Q: The target is a VapC9 PIN-like domain-containing protein from a Thermoproteota archaeon.

Target sequence: MRSGKLLIIDSSLLMAIAEKRGLSLDRLFEDTLYKFELATTSSVLNELKKMASSKGGKALKARAALSIAEKLRIVDSVTEDVDTDVIEVAAKLRGIVATCDLELRRKAMRRGVPTLFLRSRKRLMVNSPVGGYLP

Starting nanobody sequence: QVQLQESGGGLVQPGGSLRLSCAASGSISGAALIGWYRQAPGKQREPVAISPNPSKTYYAEPVKGRFTISRDNAQNKVYLQMNSLKPEDTAVYYCWLIEFVRITLSWGQGTQVTVSS

Co-folded model of the target and the binder:
């Protein structure tokens, strides 16, 4: 039986789930040691709501991403900056940041927060800081 | 995993209408996100319409007022009614569905719509 871990999913991964052919969270997680509880932050929800209400070409994709996000466990924000919020929420709950955004991955690792990173059209990779709270 | 199969595409004159159907191999729950994407030749695939539940629908700007997504949960079907068709609507249209429980995305094989004089 796999260990349970909280996965804090950011806007970039939610957008990717809504758009990419063949992308499935179940399949992406099959090869990991963990069974994930899927969550996101209220700051991610607010970011997606703003994008979904915009006139830009990404509005409908953001609406799809928001519809997915609203079904996840929603964790209250601890700060206003969305990237920082995702990282700090994950640190507080000893969870994993799931993202497609390389800069967010770098910030999380510097903060000592493990990441689950989707490379372009490739597999998710768990990146755990040495001496961190993941086995 | 739900399998999806589209039908109803074809050749139509500008100003005409088509109704696309998408048959699902399993039950479409009221919680499933359904939608339609299209891919024109040489272009990226783009979303056209989505419905996160039976009471809400959203559309891409180029198709608002002309296209209507709907579902029939009893028959496990998703529809796209396309009116006032324009040459710019020429594309392969794909049905897709996200099951919220496991966040599993399913795609159909696509159906060709060609709008030409």
């Amino acid at each position: 039986m796999r260990s349970g871990k909280l996965l804090i999913i950011d806007s970039s991964l939610l957008m990717a789930i809504a758009e990419k052919r063949g992308l499935s969270l179940d399949r992406l997680f099959e090869d990991t040691l963990y069974k994930f509880e899927l969550a996101t932050t209220s700051s991610v929800l607010n970011e997606l709501k703003k994008m979904a209400s915009s006139k830009g070409g990404k509005a409908l994709k953001a609406r799809a991403a928001l519809s997915i996000a609203e079904k996840l466990r929603i964790v209250d924000s601890v700060t206003e900056d969305v990237d920082t919020d995702v990282i700090e929420v994950a640190a507080k709950l000893r969870g994993i940041v799931a993202t497609c955004d390389l800069e967010l991955r770098r910030k999380a690792m510097r903060r000592g927060v493990p990441t689950l990173f989707l490379r372009s059209r490739k597999r998710l990779m768990v990146n755990s800081p040495v001496g961190g709270y993941l086995p | 995993q739900v399998q999806l199969q589209e039908s109803g595409g074809g050749l139509v004159q500008p100003g005409g209408s088509l109704r696309l159907s998408c048959a699902a191999s399993g039950s479409i729950s009221g919680a499933a996100l359904i939608g339609w994407y299209r891919q024109a030749p040489g272009k990226q695939r783009e979303p056209v319409a989505i419905s996160p539940n039976p009471s809400k629908t959203y559309y891409a700007e180029p198709v608002k007022g002309r296209f209507t997504i709907s579902r029939d949960n009893a028959q496990n079907k998703v529809y796209l009614q396309m009116n006032s068709l324009k040459p710019e609507d020429t594309a392969v249209y794909y049905c897709w569905l996200i099951e919220f429980v496991r966040i599993t995305l399913s795609w159909g094989q696509g159906t060709q719509v060609t709008v030409s004089s």

A: Every structure described here, and every gain, loss or lack of change, is computed rather than measured.

Q: How does the nanobody fare with Y58F+I98L+R102K?

A: It ranks worse than the starting design, which remains the parent sequence. The substitutions are conservative: binder residue 58 still rests against the target's Arg63, residue 98 still meets target Ile68, and residue 102 still only grazes the surface. However, the binder's unchanged Phe100 loses its contact with Ile68. Reshaping one side chain may have disturbed a neighbour, though no single substitution can be blamed.

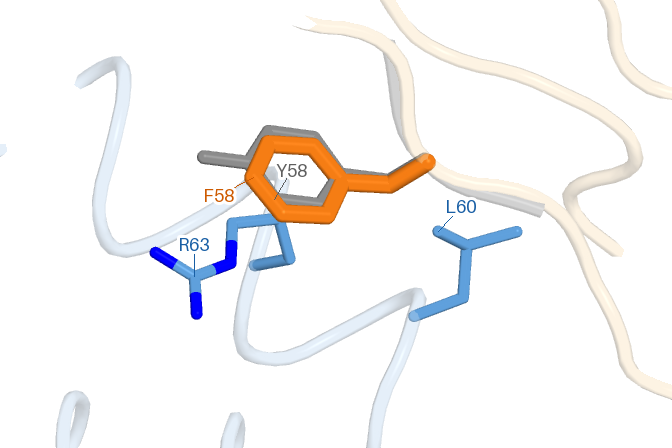
Y58F near target Leu60 and Arg63, with the old side chain gray, the new one orange and target residues blue. Here and below, any dashes link polar atoms that lie close in one sampled model; the text counts only contacts that most of the models share.

Q: What about L33Q+Y58F+Y59L?

A: Predicted affinity decreases sharply. In the parent sequence, Leu33 lies against target Ala64, Tyr58 leans on target Arg63, and Tyr59 brushes target Leu60. The candidate cannot be placed reliably, so its contacts are unknown. A polar glutamine may be a poor partner for the alanine's methyl group, but the other substitutions could also contribute.

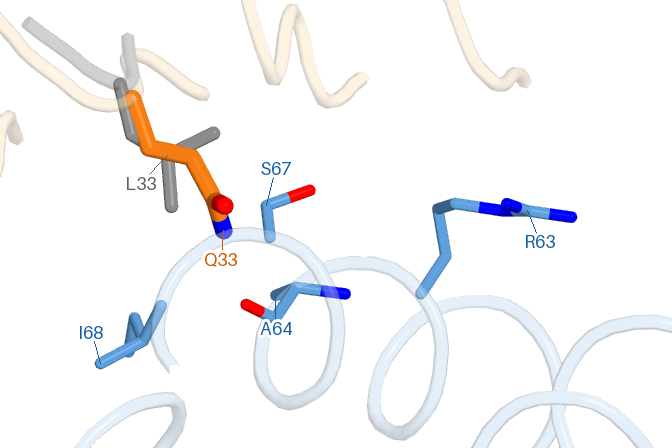
L33Q laid onto the earlier design's pose, beside target Arg63, Ala64, Ser67 and Ile68.

Q: What happens with I98V+L105A?

A: This candidate outperforms the parent sequence in silico and replaces it. The binder's Val98 keeps the contact with target Ile68. Its Leu105 only skimmed target Ile17, Lys20 and Leu23, so little is sacrificed with alanine, which still grazes Ile17. Elsewhere, binder Leu33 gains contact with target Ile68, binder Trp96 with target Ala18, and binder Ile103 with target Leu72. Together, the smaller CDR3 side chains may let the surrounding hydrophobic residues settle closer.

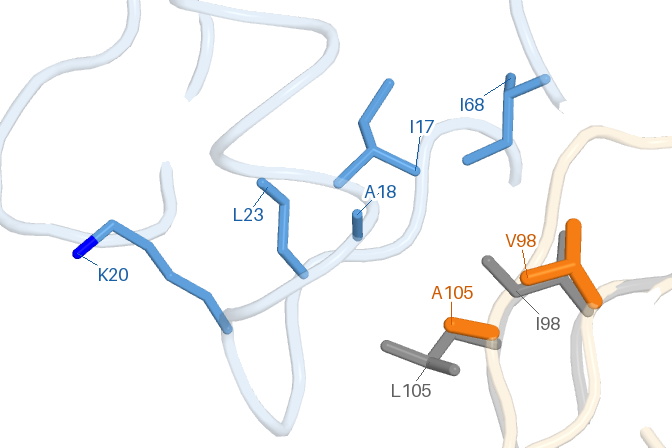
I98V+L105A with target Ile17, Ala18, Lys20, Leu23 and Ile68.

Q: And Y58I+T104H?

A: It ranks far worse. The binder's Ile58 touches target Leu60 as well as Arg63, the tyrosine's partner. Its His104 keeps the threonine's hydrogen bond to target Asp26, adds one to target Ser24 and lies against both. Binder Leu33 shifts from target Ile68 to Ala64. These contacts do not explain so large a drop.

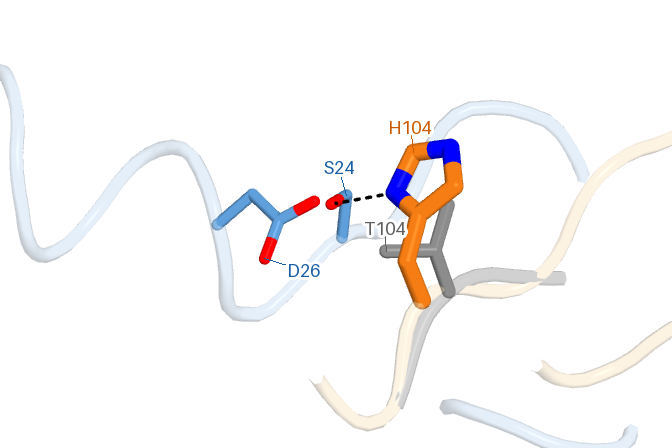
T104H beside target Ser24 and Asp26.

Q: How does L33D+P52G+A105S compare?

A: It underperforms badly in silico, with no dependable model of the complex. The parent sequence sets Leu33 against target Ser67 and Ile68, and Pro52 against Ser67, while its Ala105 hardly reaches the target. Burying a charged aspartate beside an isoleucine would probably be costly, and glycine in place of proline may loosen CDR2.

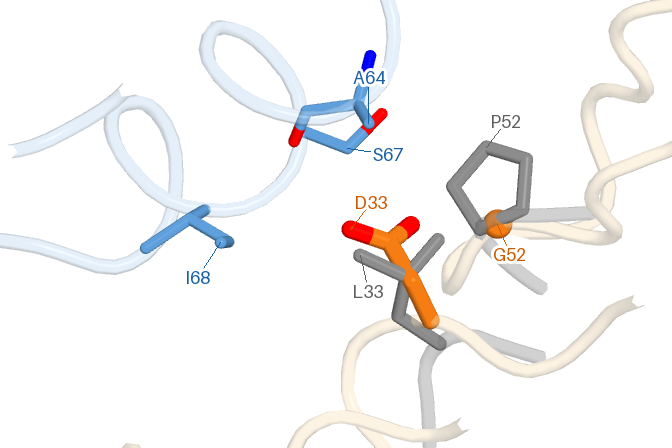
L33D+P52G laid onto the earlier design's pose, near target Ala64, Ser67 and Ile68.

Q: What is the prediction for P52D+Y58P+T104G?

A: A large decrease in predicted affinity. The binder gives up the proline that met target Ser67, the tyrosine that met target Arg63 and the threonine that hydrogen-bonded to target Asp26. No trustworthy arrangement emerges to show what replaces those contacts. Proline at 58 might also distort the nanobody's strand, since it lacks a backbone amide hydrogen.

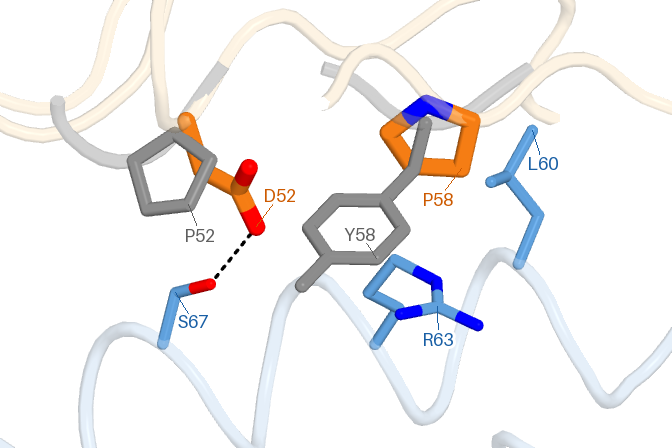
Y58P+P52D with target Leu60, Arg63 and Ser67.

Q: Where does A31N+L33V+P52A land?

A: It ranks better and becomes the parent sequence. The binder's Ala31 scarcely reached target Lys71, whereas Asn31 hydrogen-bonds to it through both side chain and backbone. Binder Ala52 trades the proline's contact with target Ser67 for a backbone hydrogen bond to the same lysine. Binder Val33 stays on Ser67 but leaves target Ile68, which binder Trp96 now meets. The binder's Tyr37 and Arg102 also gain packing against target Ala18 and Phe29, respectively. Smaller residues at 33 and 52 plausibly let the loops gather around the lysine, a good hydrogen-bond donor, although the credit belongs to the whole set.

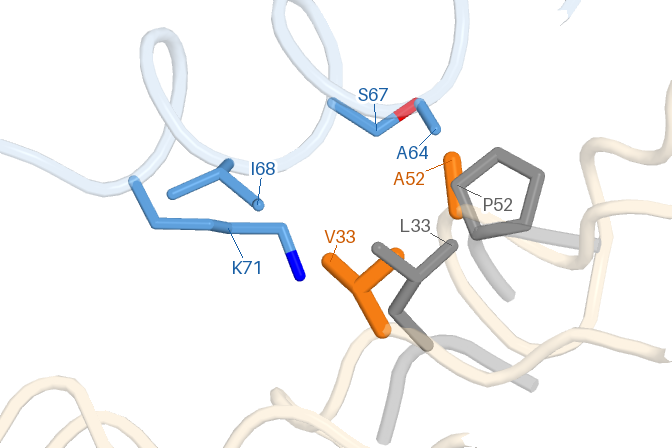
L33V+P52A beside target Ala64, Ser67, Ile68 and Lys71.

Q: What does N31D+Y58L do?

A: Predicted affinity decreases steeply. Aspartate might seem a natural partner for target Lys71, yet binder Asp31 retains only the backbone hydrogen bond. Binder Leu58 still touches target Arg63, but without a flat ring to offer it. The bond from binder Ala52 to Lys71 disappears, as does the packing just gained on target Ala18 and Phe29, suggesting a shift across the interface.

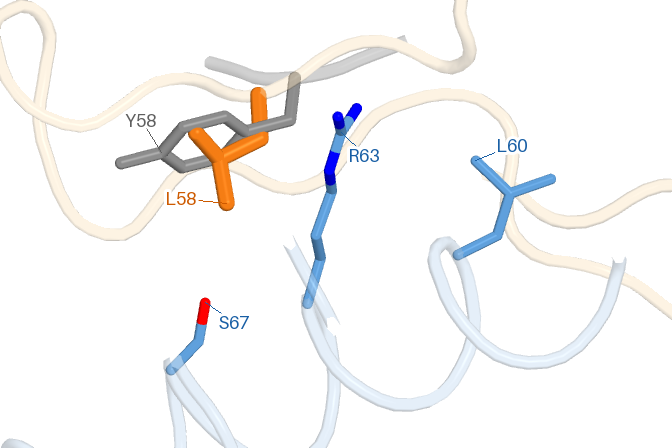
Y58L near target Leu60, Arg63 and Ser67.

Q: And Y58N+F100Y?

A: The candidate ranks much worse. Binder Asn58 stays against target Arg63 and even hydrogen-bonds to it. But where binder Phe100 covered target Ile68, Lys71 and Leu72, tyrosine meets only Lys71. That lysine loses its bonds to the binder's Asn31 side chain and Ala52 backbone. Either the missing ring at 58 or the added hydroxyl at 100 could be responsible.

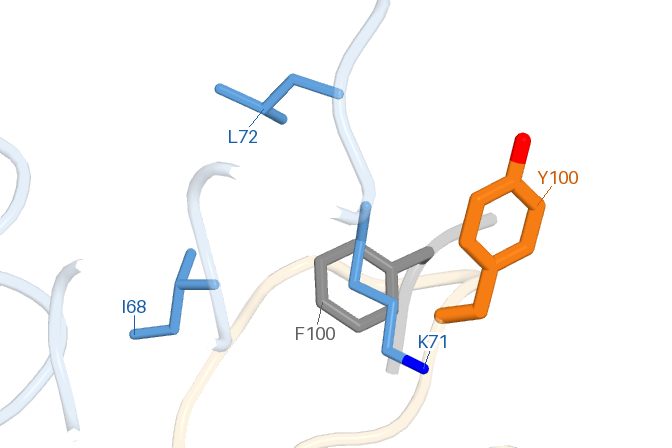
F100Y with target Ile68, Lys71 and Leu72.

Q: How about N31L+V33M?

A: It underperforms by a wide margin in silico, and its position on the target is too uncertain to read contacts from. Leucine cannot make the side-chain hydrogen bond that binder Asn31 offered target Lys71. Methionine is longer than the valine it replaces and may crowd the target helix around Ser67.

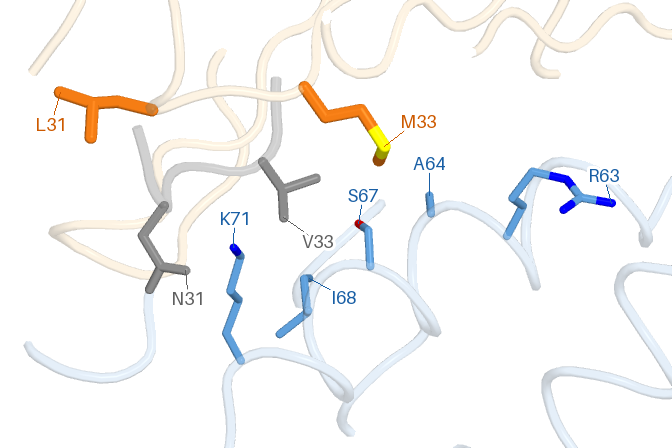
V33M+N31L near target Arg63, Ala64, Ser67, Ile68 and Lys71.

Q: What comes of Y58I+F100N+R102G?

A: It ranks far worse. Binder Ile58 contacts target Leu60 and Arg63, while binder Asn100 keeps target Lys71 but lets go of Ile68 and Leu72. Glycine removes the salt bridge from binder Arg102 to target Asp26, along with its packing on target Phe29. Lys71 again loses hydrogen bonds to binder Asn31 and Ala52. With so much changing, the cause cannot be isolated.

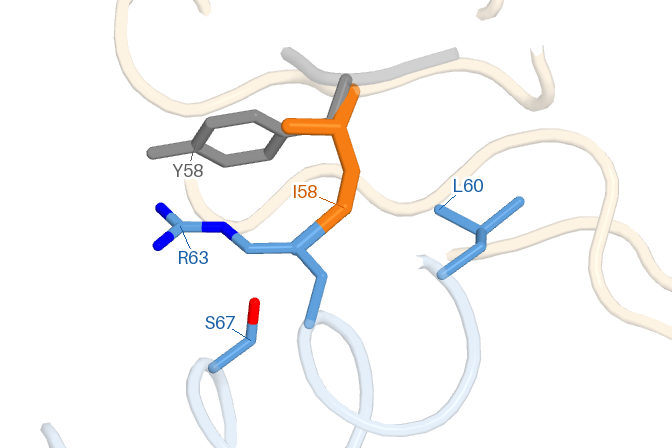
Y58I beside target Leu60, Arg63 and Ser67.

Q: What is the outcome for I50Y+Y58G?

A: Predicted affinity decreases greatly, and no convincing bound arrangement is found. In the parent sequence, Ile50 fits against target Leu60 and Ala64, with Tyr58 alongside on target Arg63. A tyrosine at 50 may be too bulky for that nonpolar patch, while glycine at 58 leaves the arginine no side chain to lean on.

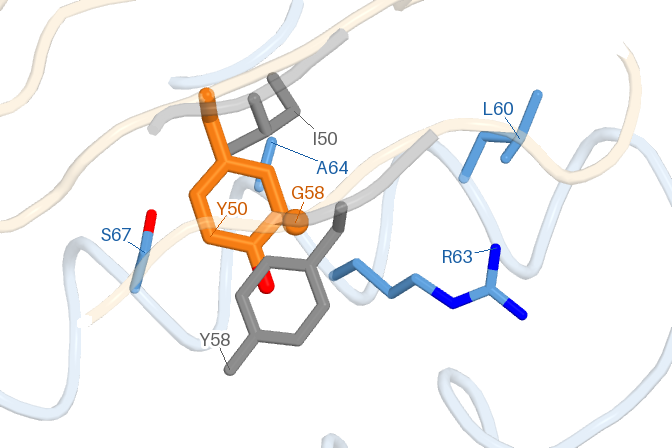
I50Y+Y58G with target Leu60, Arg63, Ala64 and Ser67.

Q: How does F100R+R102S do?

A: It ranks about the same, so the parent sequence stays. Binder Arg100 keeps contact with target Lys71 but not Ile68 or Leu72, and binder Ser102 gives up the salt bridge to target Asp26 and the packing on Phe29. The binder's Asn31 loses its side-chain bond too, while its Ile103 picks up Ile68, perhaps compensating. This tolerance hints that losing Tyr58 mattered more in the earlier candidates that changed both 58 and 100.

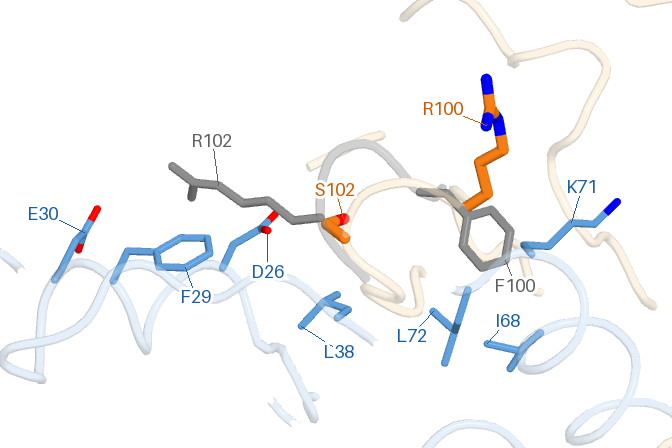
R102S+F100R among target Asp26, Phe29, Ile68, Lys71 and Leu72.

Q: And F100L+R102S?

A: Predicted affinity is essentially unchanged, and the candidate is not carried forward. Of the phenylalanine's partners, binder Leu100 retains only target Lys71, which binder Val33 now touches too. Binder Ser102 merely brushes target Asp26 and Phe29. The salt bridge again looks dispensable, possibly because water can satisfy the aspartate about as well.

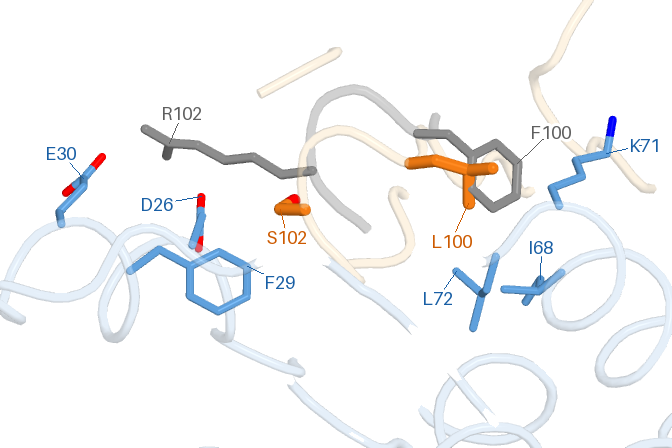
R102S+F100L among target Asp26, Phe29, Ile68, Lys71 and Leu72.

Q: What about F100I+I103L?

A: Predicted affinity increases, making this the parent sequence. Binder Ile100 holds target Ile68 and Lys71, and binder Leu103 holds target Ile17, Leu25 and Leu38, though both release Leu72. The binder's Val33 gains target Lys71 and its Val98 gains target Ile17, while its Asn31 loses the side-chain hydrogen bond. Both substitutions preserve hydrophobic character, so a better match of shape is a reasonable inference, with neither credited alone.

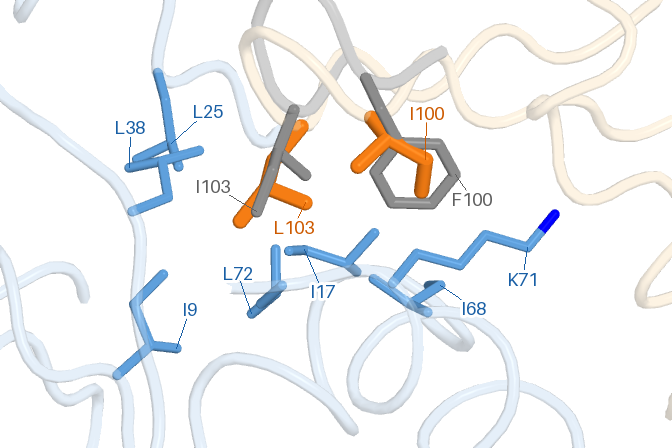
I103L+F100I with target Ile17, Leu25, Leu38, Ile68, Lys71 and Leu72.

Q: How does N53A+L103F compare?

A: It performs on a par with the parent sequence in silico and is not kept. Binder Asn53 only grazed target Lys71, and alanine there makes no consistent contact. Binder Phe103 retains the leucine's partners, reaches target Ile9, Leu13, Leu14 and Leu23, and forms a backbone-to-backbone hydrogen bond with target Leu25. Polar contacts also appear elsewhere. The contacts leave unexplained why this fuller interface brings no gain.

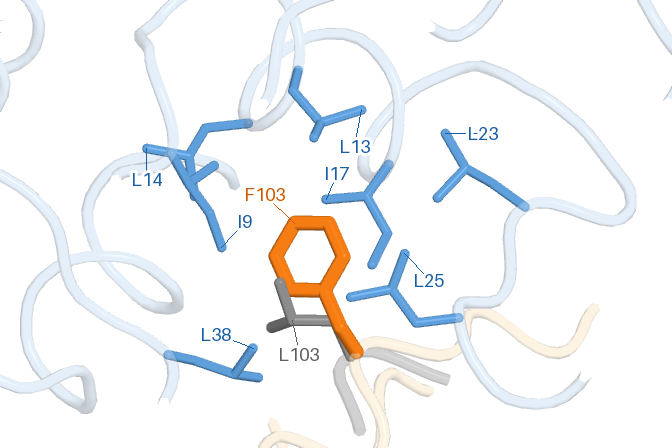
L103F among target Ile9, Leu13, Leu14, Ile17, Leu23, Leu25 and Leu38.

Q: And I50V+L103F?

A: The ranking again holds about level, and the parent sequence stands. Binder Val50 meets target Leu60 and Ala64 as isoleucine did, and binder Phe103 makes the same extended contacts as before. Salt bridges form from binder Lys56 to target Glu70 and from binder Arg102 to target Asp26. Taken together, these two candidates suggest that the hydrophobic pocket accepts a ring without preferring it.

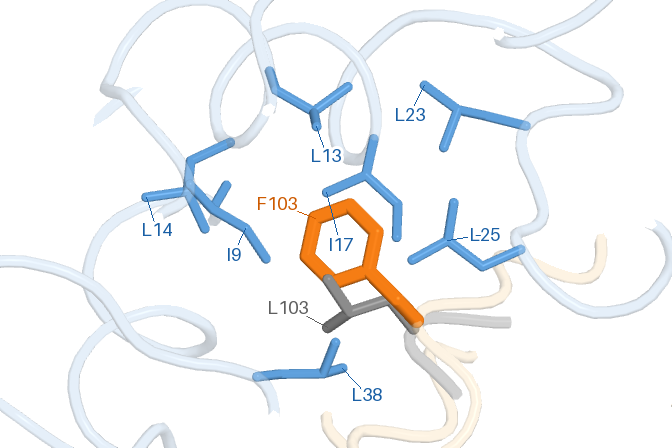
L103F with target Ile9, Leu13, Leu14, Ile17, Leu23, Leu25 and Leu38.

Q: What happens with A52H+A105W?

A: Predicted affinity barely moves, so neither substitution is adopted. Binder His52 preserves the backbone bond to target Lys71 and lies against Ser67, Glu70 and Lys71. Where binder Ala105 just skimmed target Ile17, tryptophan spreads over Ile17, Leu23, Ser24 and Leu25 and hydrogen-bonds to the Leu23 backbone. Losses may offset this: binder Val98 leaves Ile17, and binder Thr104 no longer bonds to target Asp26.

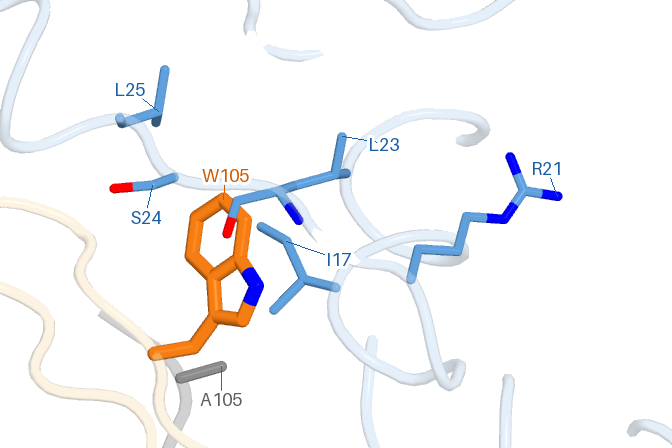
A105W beside target Ile17, Arg21, Leu23, Ser24 and Leu25.

Q: Which design ranks best overall?

A: The one combining I98V+L105A, A31N+L33V+P52A and F100I+I103L. It ranks far better than the start, and its interface is predicted with confidence.

Final sequence: QVQLQESGGGLVQPGGSLRLSCAASGSISGNAVIGWYRQAPGKQREPVAISANPSKTYYAEPVKGRFTISRDNAQNKVYLQMNSLKPEDTAVYYCWLVEIVRLTASWGQGTQVTVSS

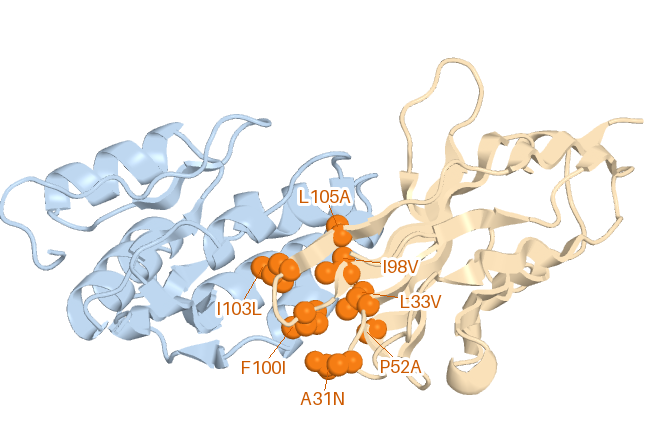
The whole final complex, with the target pale blue, the binder pale orange and side chains that differ from the start as orange spheres.

Q: What does this target want from a binder?

A: The predictions favor a hydrophobic CDR3 fitted to the target's Ile17, Leu25, Leu38 and Ile68, with binder Trp96 joined by aliphatic Val98, Ile100 and Leu103. Alanine suffices at 105. They also favor a compact binder Val33 against the target helix, with Asn31 and Ala52 offering backbone hydrogen bonds to target Lys71. Along that helix, binder Pro47 and Ile50 cover target Leu60, and binder Tyr58 meets target Arg63. The nanobody's framework contributes as well, with Tyr37, Arg45 and Trp107 hydrogen-bonding to the target backbone from Ala18 to Lys20.

The predictions argue against replacing binder Tyr58, since every candidate that does so ranks worse, and against glutamine, aspartate or methionine at 33, although all of these came with other substitutions. Binder positions 100 and 102 are more forgiving. Larger rings at 52, 103 and 105 add contacts without a predicted gain in the combinations tried, so fit appears to matter more than bulk.